Substitutions in a minibinder against a TrmB domain protein

The target was a transcription regulator TrmB N-terminal domain-containing protein from the TACK group.

Target sequence: MKMLTSKISIEDVMHCLLGLSRDEIRAYFAILEKPMTVEEIAETLGKSKPTAYRIAIKLTNMGLLIRKPHIIERGGYYYKYEAVEPEKVKRGIQEVLNMVCKKILDALNQDFNEVRRRLQSSSQG

Starting minibinder sequence: SSPEELVDELIENLLGSLKEDPQLAQFILNVLARFYLMQKYGLSQEEAQKVAEKVAKRVSDFLKKGDKSENEIKQELLSAMSEGEKIIEAAQ

The predicted pose of the binder on its target:
């Protein structure tokens, strides 16, 4: 409904096509501005650290973030998440849409012909 | 629907993308495998997402190991999808 009567935003596409929540989308765009730790993601979203971690892992597993280690002076390390560049994300969305659109058009054409045939058979009786 | 039909469509329409960029392949497969599994097994988005992530990661890792032929990519896609379906079928 909203998608049929107004401009479709990239956030709408990410929600509907990729299955991302509002917080997950917010996280991607915040990390696009600068790489972030889980703590920074939690602060930015106003969410708990466990919630931010779950979001970071989901986005990483979906190929929207890359986790990078950073070395601490005393020999430990921590991770920052970096956003996959928008042009690559757009290209992936386009490829998915091309295949989905082909499937819809094929189904629509075949389904109409099948329904017409059934309705013609029913009306003859 | 079958994993063979999905894989044939991926090869027919996306082979270039699959060969060129393993991370792009991981992204595409995450979405398409999720839709396929939701449709075939009646899974929630969350359930299908978990399996699709495993399938997509396996194939991406395979593609990163060097130049792969069309046939090698097709076989890996089939094997990864079959593994994903076995996980679901074992849980049902």
């Amino acid at each position: 409904m909203k998608m049929l009567t107004s401009k479709i935003s990239i956030e709408d596409v990410m929600h509907c096509l990729l299955g991302l929540s509002r917080d997950e989308i917010r996280a991607y765009f915040a990390i696009l501005e600068k790489p972030m730790t889980v703590e920074e993601i939690a602060e930015t979203l106003g969410k708990s650290k466990p919630t931010a971690y779950r979001i970071a892992i989901k986005l990483t597993n979906m190929g929207l973030l890359i986790r990078k280690p950073h070395i601490i002076e005393r020999g430990g390390y921590y991770y920052k998440y970096e956003a996959v560049e928008p042009e690559k994300v757009k290209r992936g969305i386009q490829e998915v849409l091309n295949m989905v659109c082909k499937k819809i058009l094929d189904a629509l054409n075949q389904d109409f012909n099948e329904v017409r045939r059934r309705l013609q058979s029913s009306s003859q009786g | 629907s079958s994993p063979e039909e999905l894989v044939d469509e991926l090869i027919e329409n996306l082979l270039g993308s699959l060969k060129e960029d393993p991370q792009l392949a991981q992204f595409i497969l995450n979405v398409l495998a999720r839709f396929y599994l939701m449709q075939k097994y009646g899974l929630s988005q969350e359930e299908a997402q978990k399996v699709a992530e495993k399938v997509a990661k396996r194939v991406s890792d395979f593609l990163k190991k060097g130049d792969k032929s069309e046939n090698e990519i097709k076989q890996e896609l089939l094997s990864a999808m079959s593994e994903g379906e076995k996980i679901i079928e074992a849980a049902q």

All structures and binding outcomes described here were computed predictions, and none was measured.

1. Under Q26V/N30M, the predicted affinity of the starting design, which served as the first template, fell sharply. Gln26 and Asn30, on binder helix 2, had both hydrogen bonded to the backbone of target Asn61, which valine and methionine side chains cannot do. Losing those bonds may have mattered, but the mutant could not be placed reliably on the target, so its contacts were unknown.

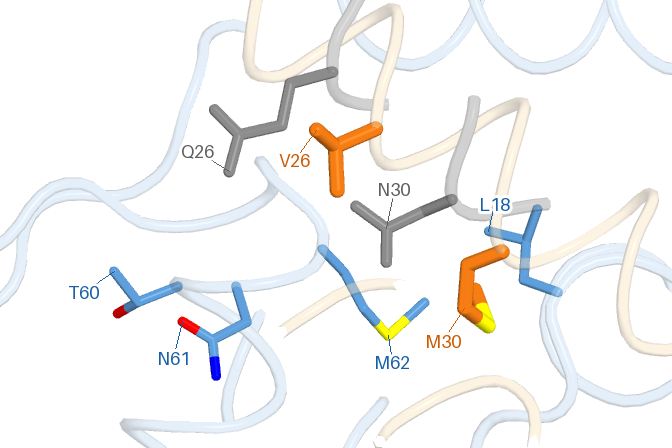
Q26V/N30M near target Thr60, Asn61 and Met62, with old side chains in gray, new ones in orange and target residues in blue. The close-ups each come from a single predicted structure, whose polar contacts are dashed; the text goes by what most predictions agree on, which may be fewer bonds.

2. D21E appeared to impair modelled binding. Asp21, in the loop between the binder's first two helices, had formed salt bridges with target Lys88 and Arg91. Glutamate keeps the charge but adds a methylene group, so the placement of the carboxylate may have been important. No trustworthy bound structure emerged to confirm this.

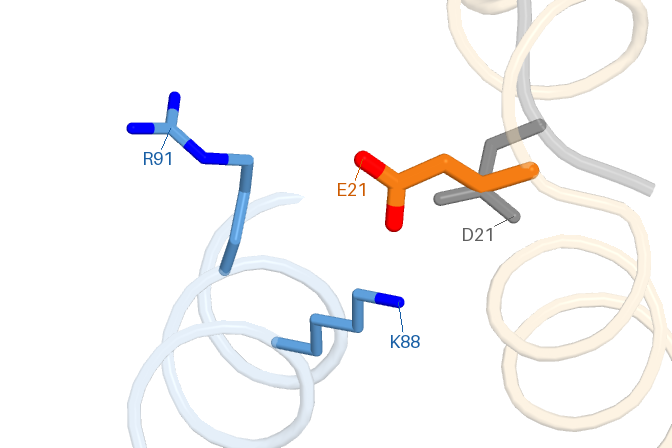
D21E beside target Lys88 and Arg91.

3. The L24K/E53Q mutant was expected to bind far more weakly than the template. Binder Leu24 had rested against target Arg91, and Glu53, on binder helix 3, against target Asn61. A lysine beside that arginine could have been repelled, although the mutant's binding geometry was uncertain and neither substitution was tested alone.

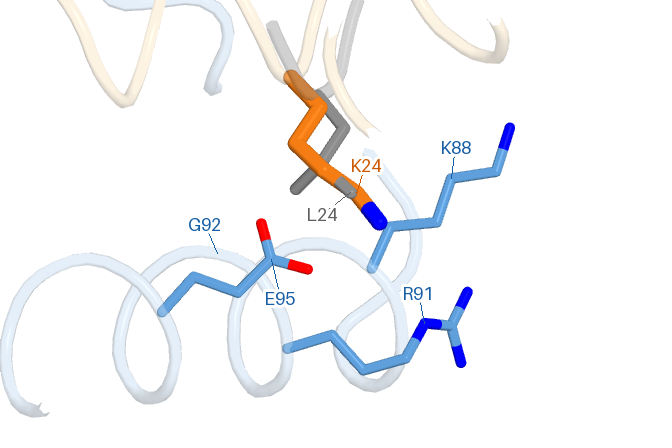
L24K among target Lys88, Arg91, Gly92 and Glu95.

4. With V31N, the computed affinity rose greatly. On binder helix 2, Asn31 lay against target Val96 just as the valine had, while binder Phe35, one turn along, gained a contact with target Val100. The helix may have settled more favorably, though the contacts did not explain why an amide should suit a nonpolar neighbor. This mutant became the template.

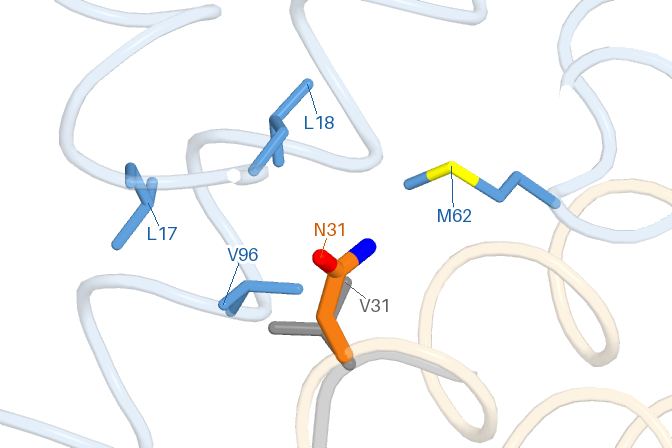
V31N with target Leu17, Leu18, Met62 and Val96.

5. N30M/N31Y was predicted to impair binding severely. Binder Met30 kept the asparagine's contact with target Met62, and binder Tyr31 reached target Leu18 as well as Val96, but binder Phe35 parted from target Leu17. The larger side chains may have crowded this stretch of helix 2, although their separate effects were unresolved.

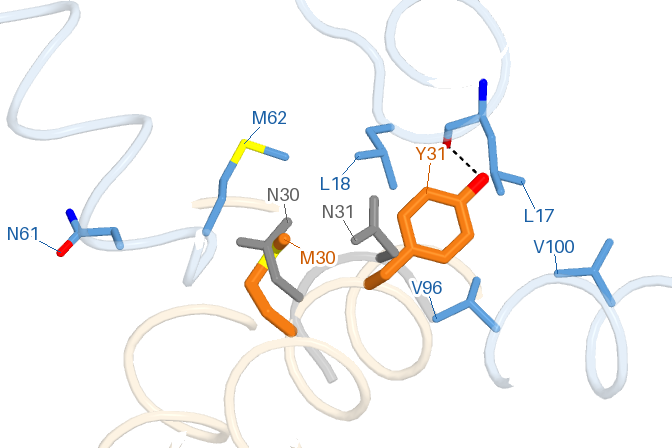
N30M/N31Y facing target Leu17, Leu18, Met62 and Val96.

6. One would have expected the E9D mutant to bind about as tightly as the template. Glu9, on binder helix 1, had lain against target Lys103 in a salt bridge, close to the like charge of target Asp106. The shorter Asp9 kept the bridge, avoided Asp106 and leaned on target Met99 instead. Either acid seemed adequate, and the template retained Glu9.

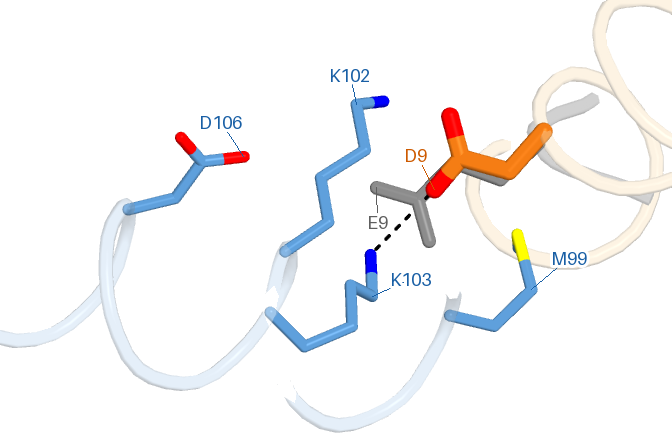
E9D near target Met99, Lys102, Lys103 and Asp106.

7. Under N30I, the modelled affinity dropped steeply. Binder Ile30 touched target Met62, as the asparagine had, and binder Asp21 even gained a salt bridge to target Arg91, so the contacts did not account for the loss. A branched, nonpolar side chain may have fitted poorly beside the polar backbone of target Asn61.

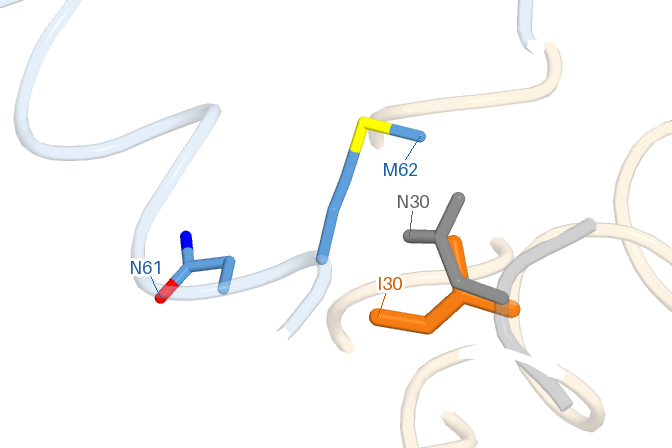
N30I beside target Asn61 and Met62.

8. S17Y/K57N appeared to weaken predicted binding. On binder helix 1, Tyr17 lay against target Glu95 without the hydrogen bond that serine had made to it. On helix 3, Asn57 hydrogen bonded to target Asn61, whereas Lys57 had lacked a lasting partner. The new bond may have been a poor exchange for the old, and neither substitution was kept.

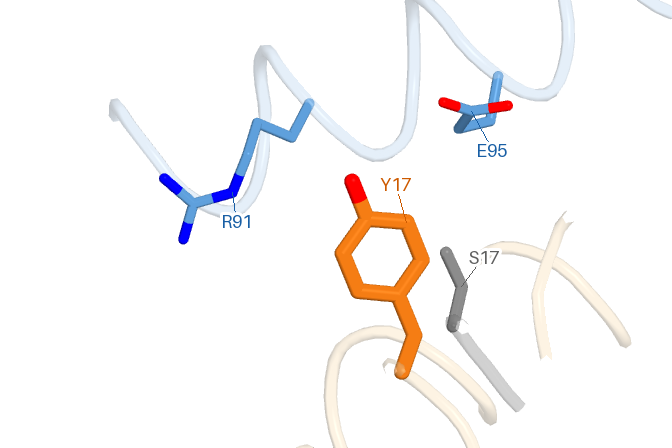
S17Y next to target Arg91 and Glu95.

9. The E53Q/K57I mutant was expected to bind more tightly than the template. Binder Gln53 gave up the glutamate's hydrogen bond to target Asn61 but stayed against that residue, and binder Ile57 joined it there, making a contact that the lysine had not. Binder Gln26 also gained a hydrogen bond to the backbone of target Thr60. Closer packing around Asn61 plausibly helped, and the mutant became the template. The tolerance of Gln53 here also pointed to L24K as the likelier problem in mutant 3.

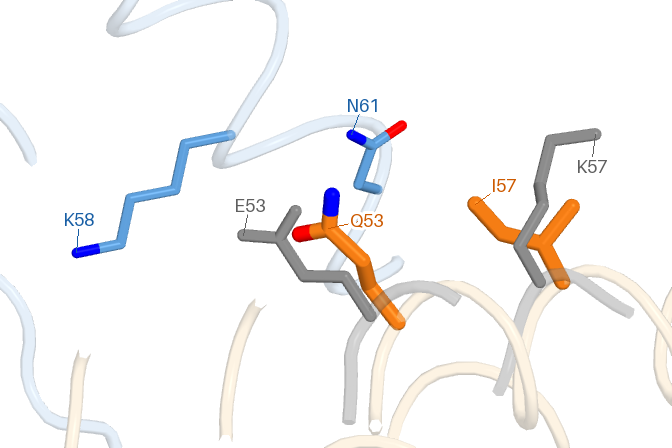
E53Q/K57I alongside target Lys58 and Asn61.

10. With Q26T/Q53T, the predicted affinity declined. Binder Gln26 had hydrogen bonded to the backbone of target Thr60 and Asn61, whereas Thr26 only rested on target Gly63. Binder Thr53 preserved the contact with Asn61. Elsewhere in the binder, Gln23 lost its backbone bond to Gly63, while Asn30 gained one to Asn61. Threonine was probably too short to replace Gln26, though an effect at position 53 could not be excluded.

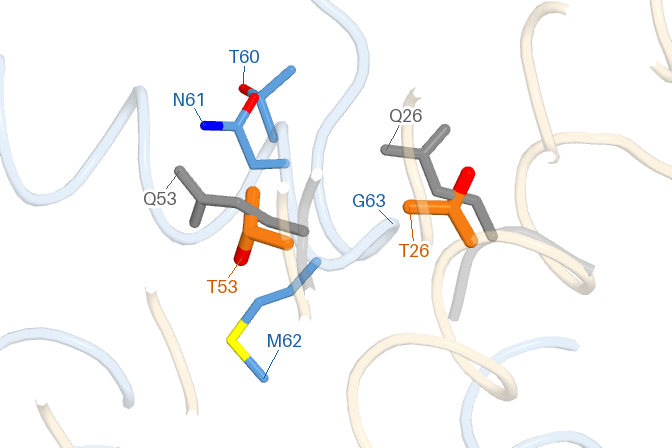
Q26T/Q53T around target Thr60, Asn61, Met62 and Gly63.

11. I28T/I57K appeared in the calculation to impair binding. On binder helix 2, Thr28 hydrogen bonded to target Glu95, against which the isoleucine had packed. With lysine restored, binder position 57 no longer held target Asn61, and the bond from binder Gln26 to target Thr60 vanished. Binder Ser17 and Glu20 also lost their polar links to target Arg91. Removal of either isoleucine could have been responsible.

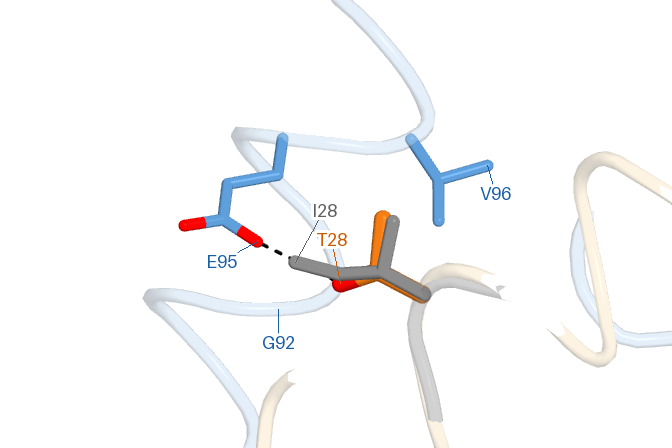
I28T with target Gly92, Glu95 and Val96.

12. One would have expected the D21G mutant to bind much more weakly than the template. Binder Asp21 had lain against target Lys88 and paired with its charge, whereas glycine made no persistent contact. Hydrogen bonds from binder Ser17 to target Arg91 and from binder Gln23 to target Gly63 also disappeared. Together with D21E, this suggested that the loop needed both the charge and the length of aspartate.

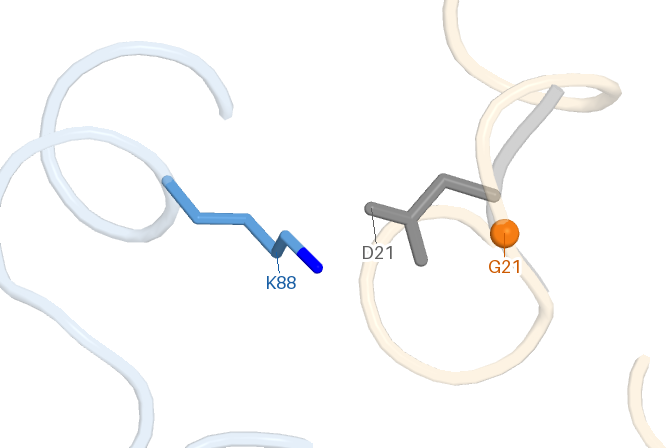
D21G opposite target Lys88.

13. Under L24D/L32V, the computed affinity fell a long way. Binder Asp24 gave up the leucine's packing on target Arg91 and merely grazed target Lys88. Farther along helix 2, Val32 still reached target Met99 but no longer Val96. Binder Asn13, Ser17 and Glu20 also lost interactions with target Met99, Glu95 and Arg91, respectively. Both charges had now fared badly at position 24, hinting that nonpolar packing mattered there, although each came with a second substitution.

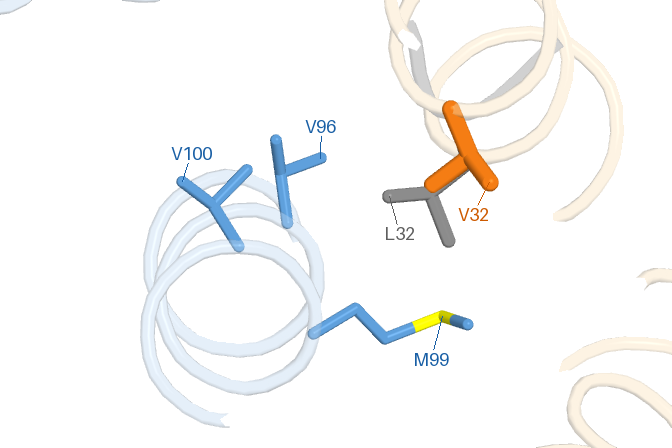
L32V near target Val96, Met99 and Val100.

14. N30S appeared to have essentially no effect on predicted binding. Binder Ser30 maintained the contact with target Met62 and added a hydrogen bond to the backbone of target Asn61, while binder Phe27 gained contact with Met62. Set beside the isoleucine and methionine mutants, this suggested that position 30 preferred a small polar side chain. The template kept Asn30.

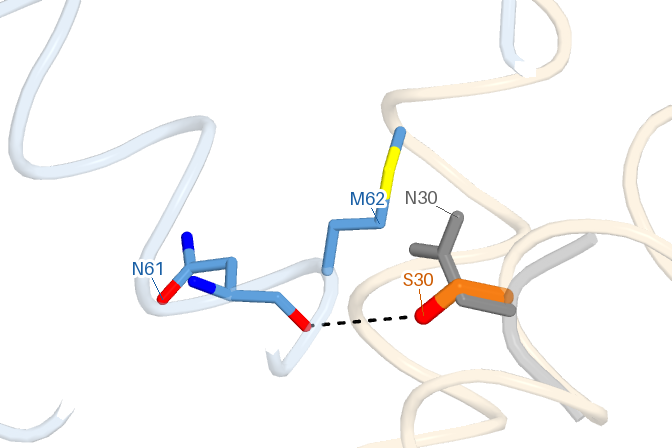
N30S beside target Asn61 and Met62.

15. The F27I/R34A mutant was expected to bind more weakly than the template. On binder helix 2, Phe27 had nestled among target Leu18, Leu64, Gly92 and Ile93. Isoleucine kept Leu64 and Gly92 but traded the others for target Gly63 and Val89. Binder Arg34 had hydrogen bonded to the backbone of target Leu17 and Leu18, whereas alanine made no lasting contact. Either loss could have been costly, and a new bond from binder Gln49 to the Leu18 backbone evidently did not compensate.

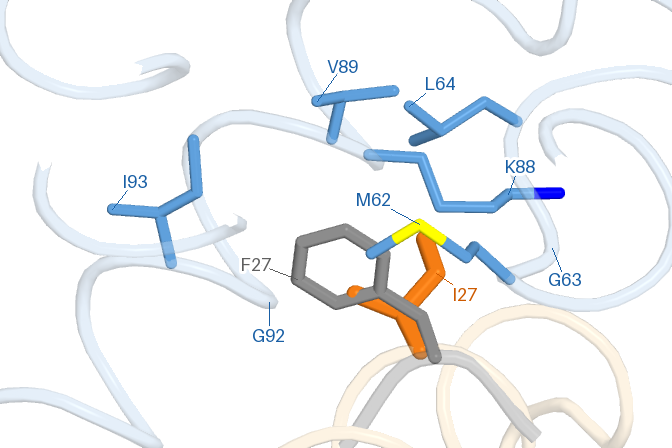
F27I among target Gly63, Leu64, Val89, Gly92 and Ile93.

16. With L14K, the modelled affinity hardly moved. On binder helix 1, Lys14 lay against target Glu95 and Met99, as the leucine had, and added a salt bridge to Glu95. Its aliphatic stem apparently stood in for leucine, while the cost of desolvating the charges may have offset the bridge. Leu14 stayed in the template.

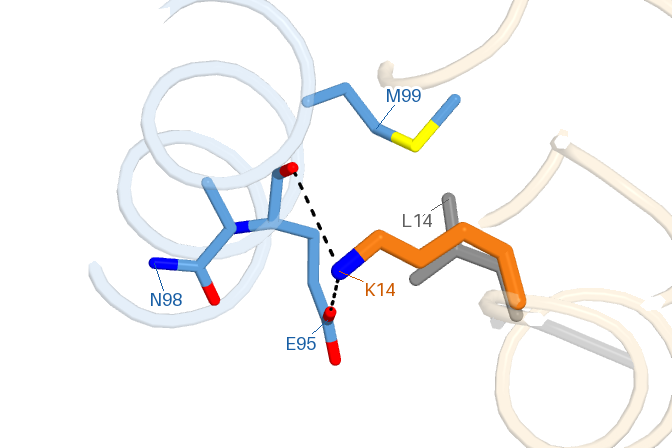
L14K with target Glu95, Asn98 and Met99.

17. I28F was predicted to impair binding greatly. Binder Phe28 still rested on target Glu95, but the contacts of helix 1 changed: binder Leu10 replaced Asn13 against target Met99, and binder Glu20 lost its salt bridge to target Arg91. The ring may have been too bulky for the site, disturbing the neighboring helix.

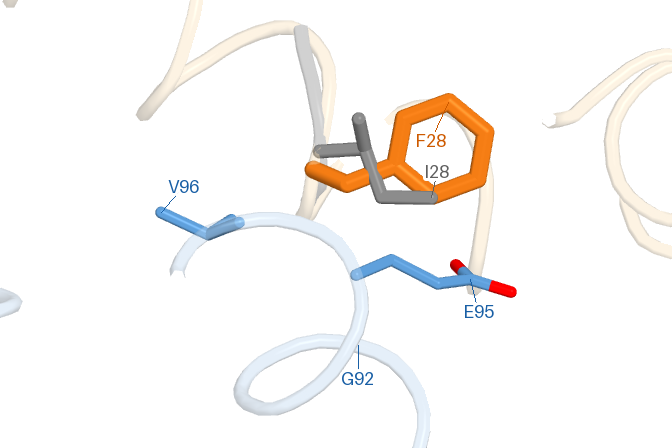
I28F facing target Gly92, Glu95 and Val96.

18. One would have expected the L10V/N13E mutant to bind more tightly than the template. On binder helix 1, Val10 only brushed target Met99, like the leucine before it, and Glu13 lay against Met99 as the asparagine had. These unchanged contacts left the gain unexplained. Attraction between Glu13 and nearby target Lys102 was conceivable, but no salt bridge appeared and neither substitution was isolated. Both were carried forward.

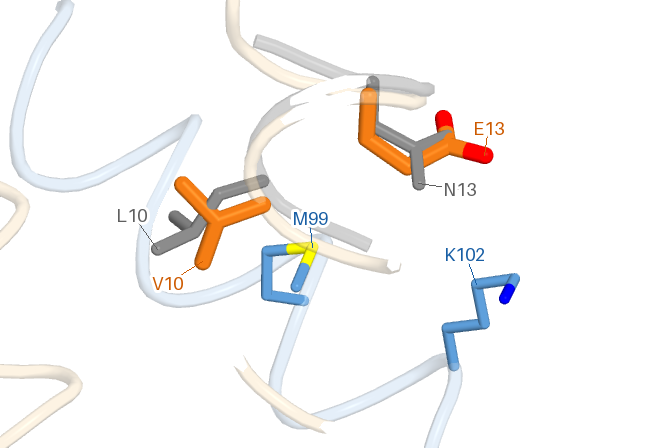
L10V/N13E near target Met99 and Lys102.

The best design overall was L10V/N13E/V31N/E53Q/K57I. Its interface was modelled with confidence, and it was predicted to bind far better than the starting design.

Final sequence: SSPEELVDEVIEELLGSLKEDPQLAQFILNNLARFYLMQKYGLSQEEAQKVAQKVAIRVSDFLKKGDKSENEIKQELLSAMSEGEKIIEAAQ

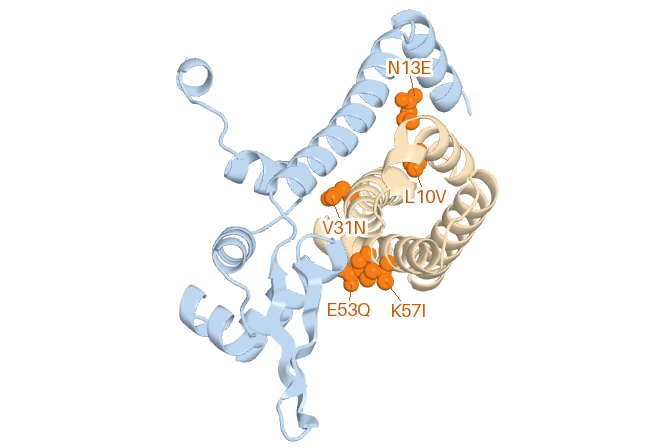
The whole final complex, with the target in pale blue, the binder in pale orange and the L10V/N13E/V31N/E53Q/K57I side chains as orange spheres.

The predictions favored an interface carried by binder helix 2. Its nonpolar face set Phe27 among target Leu18, Leu64, Gly92 and Ile93, and laid binder Leu24, Ile28, Leu32 and Phe35 along the target helix from Lys88 to Val100. Within that face, asparagine at position 31 was much preferred to valine. Long polar side chains, binder Gln26 and Arg34, reached the target backbone at Thr60 and Asn61 and at Leu17 and Leu18, respectively, while position 30 suited a small polar residue, either asparagine or serine.

Around this core, the models favored aspartate at binder position 21 against target Lys88, and binder Ser17 bonded to target Arg91 and Glu95. Binder Gln53 with Ile57, packed against target Asn61, and binder Val10 with Glu13, near target Met99, were each supported only as a pair. Binder position 9 accepted either acid opposite target Lys103, and position 14 accepted leucine or lysine.

The clearest substitutions to avoid, because each lowered predicted affinity on its own, were glycine or glutamate at binder position 21, phenylalanine at 28 and isoleucine at 30. Double mutants also cautioned against a charge at 24, added bulk at 17, 30 or 31, and shorter side chains at 26, 27, 32 or 34. On this surface, a side chain that fitted its site and preserved its neighbors' contacts generally seemed to count for more than an extra hydrogen bond or salt bridge.